Biochemist: The target is a DUF2489 domain-containing protein from Burkholderiales, possibly just one domain of it. Its site is a largely helical surface where hydrophobic side chains lie among acidic ones.

The target sequence is MKKHTTHWEYVRSVRQQVVSTAQAMLDGRLSFLIGSRQLAGLRHETDITDDDADFLIFVAIDSETDAFPLGSVREHWDQRALAKLEPKIKEAEFWASTVGADACRSLIARFAE

The starting design, a 63-residue minibinder, is MRYQRKVLELMDRRLEELERRAAAGDPEARREYERLAGTRELLAESFPEMIRLREEFEGGAAQ

Structure prediction before any mutation:
């Protein structure tokens, strides 16, 4: 049945998206806050347990930072209010990179094949 | 503290598994244990500050 082949091809493509996202985070091309939100959202599509330790790191990061305006949402915020919060967003970004970097490397190693 | 305790509990379960495998001589499990334990410590130490940032942000976001 084509659905079984299509399912595994889909899982493989999502796993490669995880690798690409994690590598971009490590390379500084993608924010760790944005990247963590993306990885937390992708975890259900990778055919892996819900309590996987690497994905749980990104769930924790996203859970603690999910109120911060990121990307295009920032354009809809009062710019004075955003400017006051910017140092806190930068602090959260640094924190996320500190706690999430090793999990990024682990996911790349696990899913690179 | 919405999900913090659950995340730490799940990490602790994984650390127990890795510790048993490392004690049995699995060098990858030992490396994974040390890495995850360090991350768990950093995460636990940072939760109070992240809670303060989130509360301040949520309390002021509408202004």
């Amino acid at each position: 049945m084509k659905k079984h082949t299509t399912h595994w091809e889909y899982v493989r493509s999502v796993r490669q998206q995880v690798v690409s996202t994690a590598q971009a985070m490590l390379d500084g091309r993608l924010s760790f806050l944005i990247g963590s939100r993306q990885l937390a959202g992708l975890r259900h599509e990778t055919d892996i347990t819900d309590d996987d330790a690497d994905f749980l790191i990104f769930v924790a990061i996203d859970s603690e930072t999910d109120a911060f305006p990121l990307g295009s949402v920032r354009e809809h915020w009062d710019q004075r209010a955003l400017a006051k919060l910017e140092p806190k967003i930068k602090e959260a970004e640094f924190w996320a990179s500190t706690v999430g970097a090793d999990a990024c490397r682990s996911l790349i190693a696990r899913f690179a094949e | 503290m919405r999900y913090q305790r659950k995340v730490l509990e799940l990490m602790d379960r994984r650390l127990e598994e890795l510790e048993r495998r490392a004690a049995a001589g699995d060098p990858e499990a030992r490396r994974e244990y040390e890495r995850l334990a360090g991350t768990r410590e950093l995460l636990a130490e940072s939760f109070p500050e992240m809670i303060r940032l989130r509360e301040e942000f949520e309390g002021g976001a509408a202004q």

What kind of evidence do we have?

Structural biologist: The structures are predicted, and every outcome comes from comparing computed interface scores, so nothing here is measured. Each mutant is built on the best design so far and judged against it.

Biochemist: How does E49M/F57L, in the binder's second helix, fare?

Structural biologist: It scores about level with the starting design, which stays. M49 removes a negative charge near the target's E91 and touches W95. L57 keeps the target's A67, F68, W77 and L85 but loses P69. A gain and a loss may cancel, or neither may matter much.

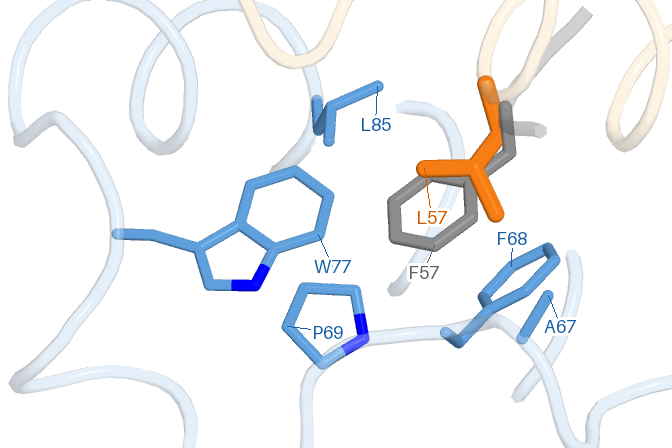
F57L beside the target's A67, F68, P69, W77 and L85, with the old side chain gray, the new one orange and target residues blue. Throughout, dashed lines are the polar contacts of just the one model drawn; a bond that most other predictions lack is treated as absent in the text.

Biochemist: What about F47L, in the same helix?

Structural biologist: The score hardly moves, so it is not kept. Phenylalanine rests against the target's E64, while leucine finds no consistent partner. That ring contact seems to contribute little here.

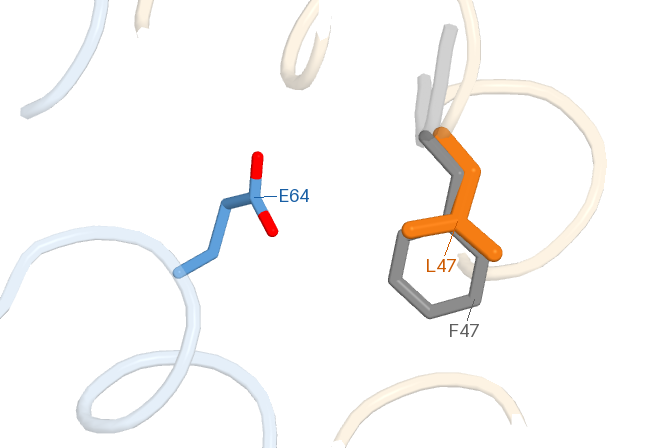
F47L near the target's E64.

Biochemist: And V7I, in the first helix?

Structural biologist: This also ties with the start and is set aside. Valine touches the target's A60, and the longer isoleucine adds V59. Elsewhere, contacts come and go, including a lost one between the binder's M50 and the target's A92.

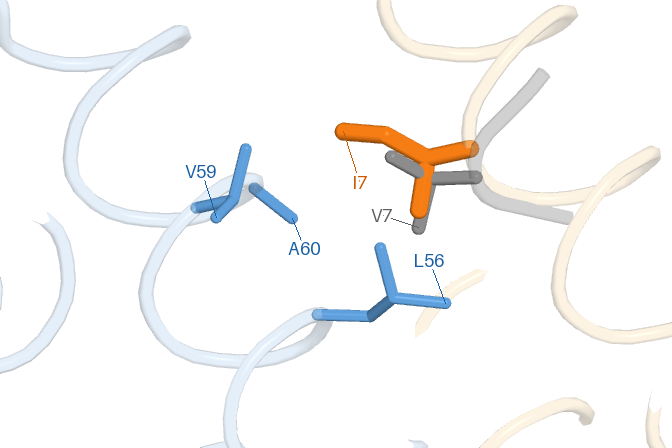
V7I with the target's L56, V59 and A60.

Biochemist: What happens with Q4N/E58F?

Structural biologist: There is no clear change, and neither is retained. In the binder's opening loop, the shorter N4 loses glutamine's hydrogen bond to the target's E64. F58 removes a charge near the target's D66 and meets A67, but the binder's F57 gives up that same alanine.

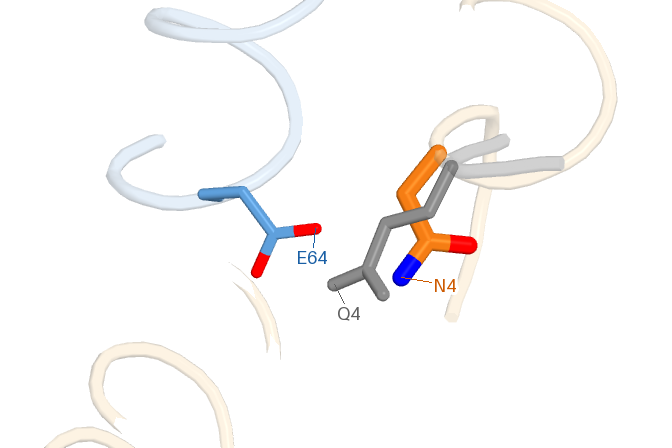
Q4N next to the target's E64.

Biochemist: How about A61N, near the binder's C terminus?

Structural biologist: It scores on a par with the start, which remains the best design so far. Alanine only grazes the target's W77, and asparagine lies against it more fully, to no evident benefit.

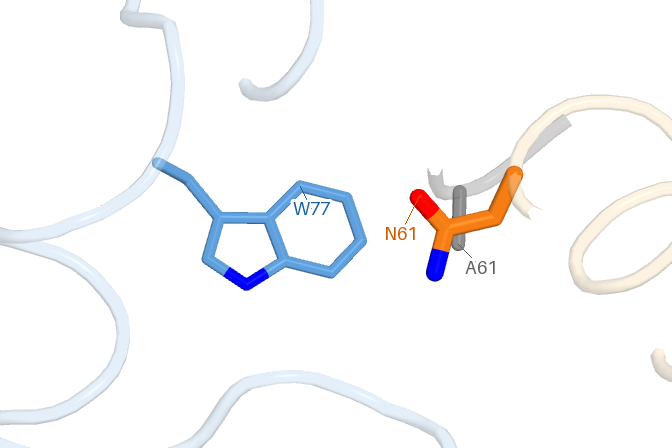
A61N beside the target's W77.

Biochemist: What does L10M do in the first helix?

Structural biologist: The result is a draw, so leucine stays. It touches the target's D51 and L56, whereas methionine keeps only L56. Either hydrophobic side chain appears acceptable.

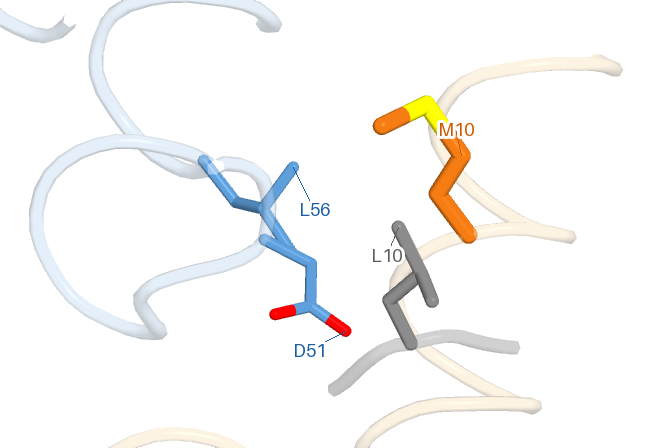
L10M with the target's D51 and L56.

Biochemist: And T39Q, in the second helix?

Structural biologist: That scores above the start and becomes the best design so far. Threonine touches the target's I57. Glutamine reaches across to D102 and hydrogen-bonds to the backbone of V99, while the binder's R35 gains a salt bridge to D102. A longer side chain with a polar tip plausibly suits this partly acidic spot.

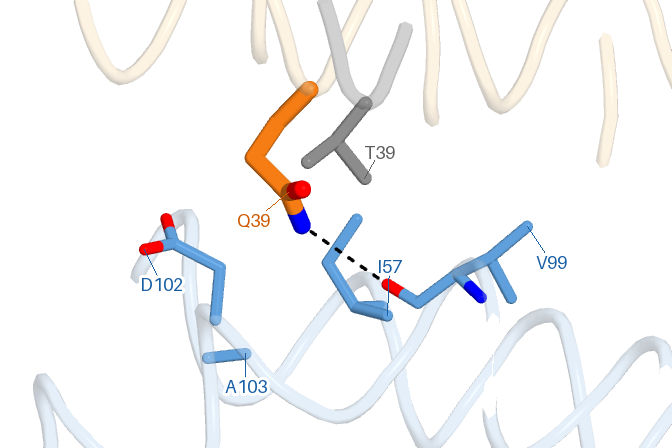
T39Q among the target's I57, V99, D102 and A103.

Biochemist: What does V7I do now that Q39 is present?

Structural biologist: Here it scores above the best design so far and is carried forward. Valine was touching the target's L56 and A60, and isoleucine takes V59 and A60. Those are the same partners it had when it made no difference, so its contacts don't explain the gain. The effect seems to depend on the surrounding design.

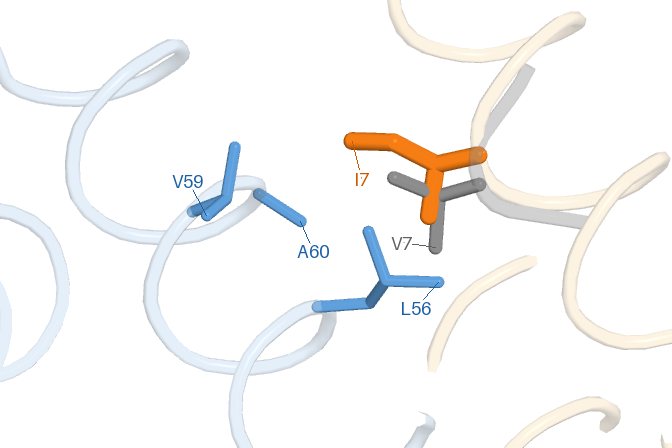
V7I against the target's L56, V59 and A60.

Biochemist: Where does Q39Y/S46T land?

Structural biologist: Above the best design so far, and both substitutions stay. Y39 gives up the backbone bond to the target's V99, but spreads over A53, D54, I57 and A103 and hydrogen-bonds to D54. T46 keeps serine's hydrogen bond and contact with W95. The binder's R14 also gains a salt bridge to the target's D51. Tyrosine's ring and hydroxyl look well matched to this mixed surface, but the credit belongs to the pair.

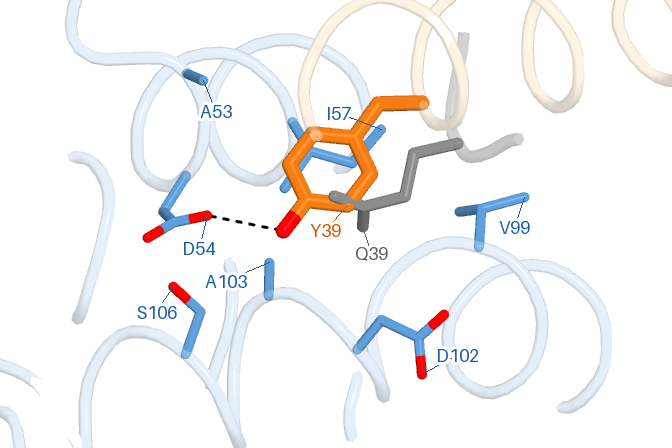
Q39Y with nearby target residues, including A53, D54, I57, V99 and A103.

Biochemist: What about M11L, in the first helix?

Structural biologist: This mutant scores below the best design so far, so methionine is retained. M11 lies against the target's L56 and I57, while leucine only brushes A53 and L56. The salt bridge from the binder's R14 to D51 goes too. Methionine's flexible, unbranched chain probably reaches this hydrophobic patch more easily.

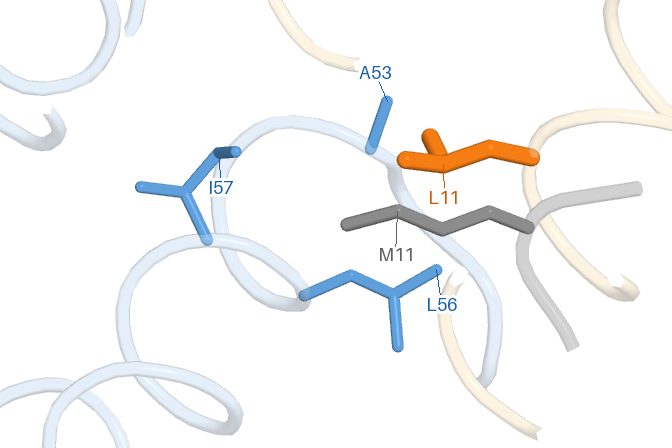
M11L near the target's A53, L56 and I57.

Biochemist: And L36V/Y39Q?

Structural biologist: The score is essentially unchanged, and we keep L36 and Y39. Valine touches the target's A53 just as leucine does. Q39 contacts only I57, without its earlier backbone bond. The binder's R14 loses its salt bridge to D51, but R35 regains one to D102, which may compensate. Tyrosine is evidently not indispensable in this setting.

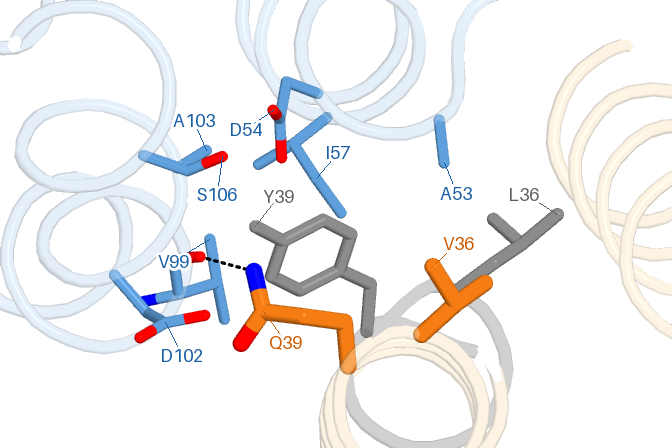
L36V/Y39Q with target residues including A53, D54, I57 and D102.

Biochemist: How does I7L/R35N compare?

Structural biologist: It scores far below the best design so far and is discarded. Beforehand, I7 touches the target's V59 and A60, while R35 forms a salt bridge with D54 and a hydrogen bond with S106. The mutant cannot be placed reliably on the target, so there are no new contacts to interpret. Losing arginine's charge is a plausible cause, but the leucine could also be responsible.

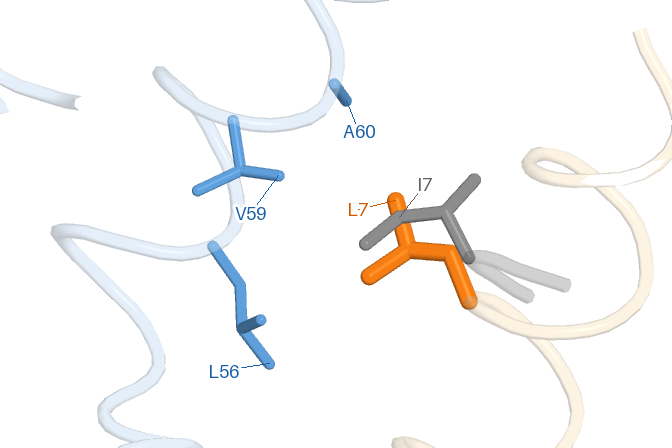
I7L with the target's L56, V59 and A60.

Biochemist: What comes of R14F/R35M?

Structural biologist: The score falls far below that of the best design so far, and both arginines stay. F14 touches the target's D51 and L56 but cannot form arginine's salt bridge to D51. M35 merely skims A53, D54 and S106, with the polar bonds gone. This acidic region seems to favor positive partners, though the cost cannot be divided between the substitutions.

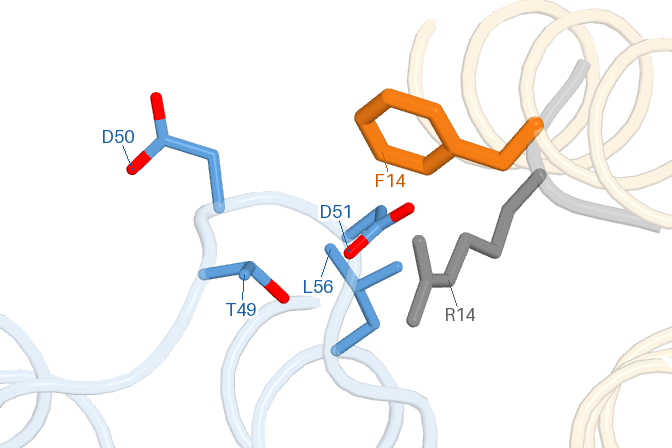
R14F near the target's T49, D50, D51 and L56.

Biochemist: And I7Y/L10G, both in the first helix?

Structural biologist: Together they score above the best design so far and take its place. Y7 leaves the target's V59, keeps A60, and extends to S63 and E64, hydrogen-bonding to E64. Position 10 only grazes L56 before and after. The binder's R5 gains a salt bridge to E64 as Q4 loses its hydrogen bond there, and R14 bonds to the backbone of D51. Glycine usually destabilizes helices, but it might allow some adjustment here.

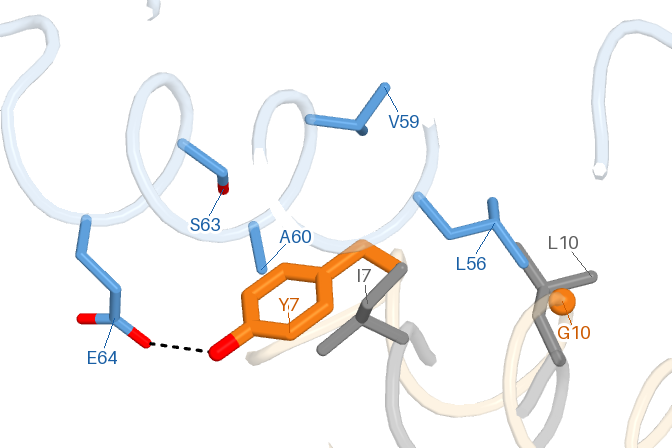
I7Y/L10G with the target's L56, V59, A60, S63 and E64.

Biochemist: What is the effect of E28A, in the second helix?

Structural biologist: Nothing appreciable, and E28 stays. Neither glutamate nor alanine makes a lasting contact with the target, which fits the level score.

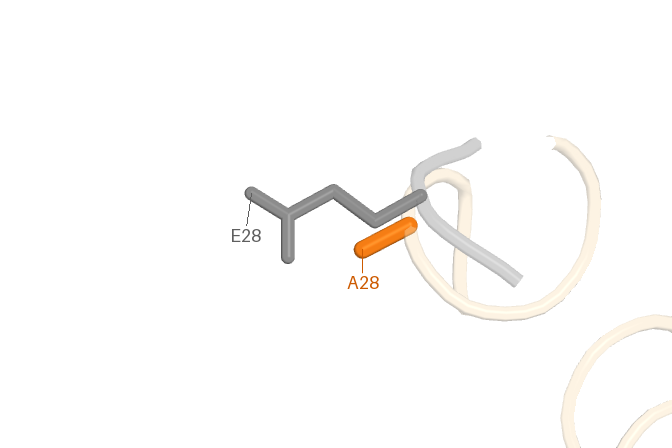
E28A, with no target residue close enough to be drawn.

Biochemist: And R14D?

Structural biologist: It scores far below the best design so far and is dropped. Arginine touches the target's L56 and holds D51 through both a salt bridge and a backbone hydrogen bond. Aspartate instead puts a negative charge beside D51, and the bonds from the binder's R5 and Y7 to E64 disappear too. L36V/Y39Q lost the D51 salt bridge without a penalty, so repulsion probably adds to the damage here.

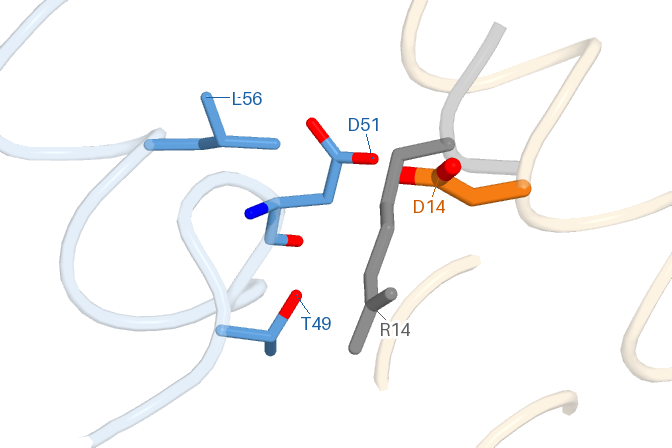
R14D beside the target's T49, D51 and L56.

Biochemist: What if Y7I restores the isoleucine, leaving G10 in place?

Structural biologist: That puts the score below the best design so far, so Y7 remains. Isoleucine keeps only the target's A60, losing S63 and the hydrogen bond to E64. The binder's R5 also lets go of E64, although Q4 bonds to it again. This isolates tyrosine's value alongside G10, probably from its reach and its hydroxyl. It doesn't show whether glycine helps.

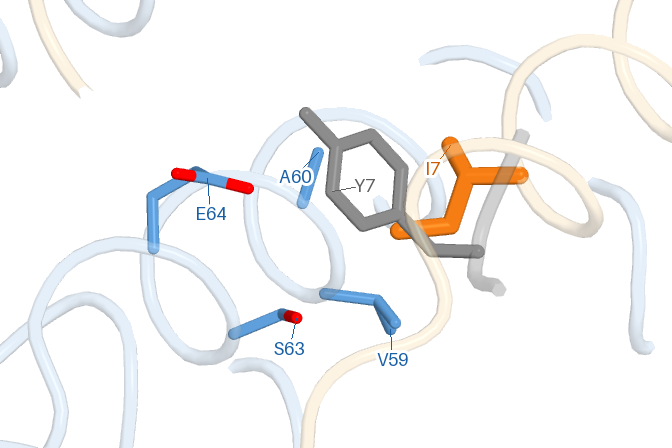
Y7I with the target's V59, A60, S63 and E64.

Biochemist: How does Y3K/F47L turn out?

Structural biologist: The pair scores above the best design so far, and both are adopted. In the opening loop, Y3 hydrogen-bonds to the side chain and backbone of the target's S63, and lysine keeps the backbone bond. L47 settles against E64, which phenylalanine was only brushing, and the binder's M50 gains F68 and A92. Lysine's charge may suit the nearby acids, though no salt bridge appears. F47L alone was neutral in the starting design, but the background has changed, so neither substitution can claim the gain.

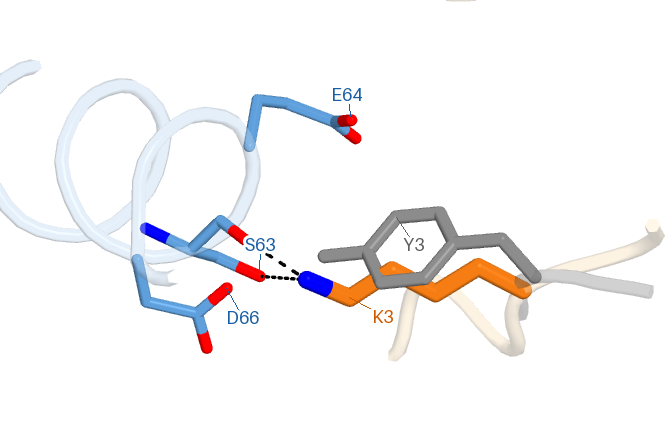
Y3K near the target's S63, E64 and D66.

Biochemist: And Y39Q/M50R?

Structural biologist: This one scores far below the best design so far and is not carried forward. Q39 keeps only the target's I57 from tyrosine's broad footprint and loses the hydrogen bond to D54. M50 sits among E64, F68, A92 and W95, whereas arginine leaves them for K88, another positive residue. Since Y39Q was tolerated alongside L36V, I suspect the charge in a mostly hydrophobic pocket, but M50R is never tested alone.

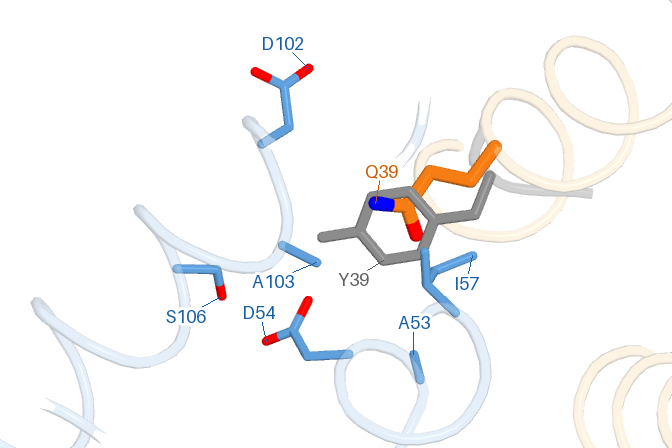
Y39Q among target residues including A53, D54, I57, D102 and A103.

Biochemist: Which design is best overall?

Structural biologist: The one carrying Y3K/V7Y/L10G/T39Y/S46T/F47L relative to the start. It scores far above the starting design and its interface is predicted with confidence, though whether it really binds is unknown.

Its sequence is MRKQRKYLEGMDRRLEELERRAAAGDPEARREYERLAGYRELLAETLPEMIRLREEFEGGAAQ

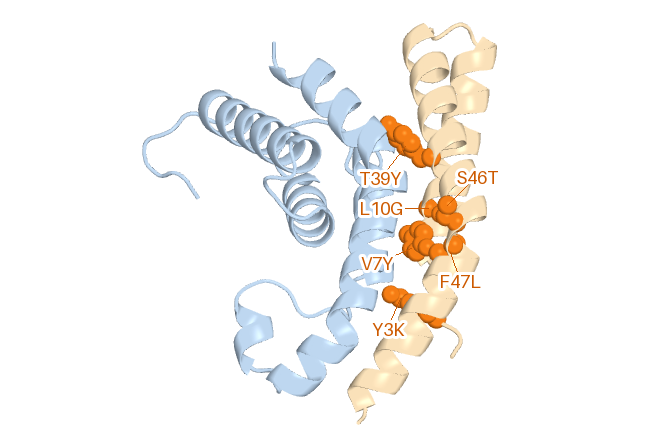
The whole final complex, with the target pale blue, the binder pale orange and the side chains that differ from the start as orange spheres.

Biochemist: So what does this target want from a binder?

Structural biologist: The predictions favor hydrophobic contacts bordered by positive or hydrogen-bonding partners for the target's acids. In the binder's first helix, single substitutions support tyrosine at 7 reaching E64, flexible methionine at 11 against L56 and I57, and arginine at 14 facing D51. In the second helix, position 39 favors a longer side chain with a polar tip, either glutamine or tyrosine.

The other positions rest on paired substitutions or modelled contacts alone. The binder's R35 pairs with the target's D54, its R5 and R54 with E64, and its E56 with K88. A small hydroxyl side chain at 46 bonds to W95. M50 lies among the target's F68, A92 and W95, while F57 sits against F68, W77 and L85.

The predictions argue against an acid at 14, leucine at 11 and, alongside G10, a return to isoleucine at 7. Less certainly, they argue against removing the charge at 35 or introducing one at 50. Extra contact at the edge, as at 61, brings no computed benefit, and a substitution that is neutral in one design may still help in another.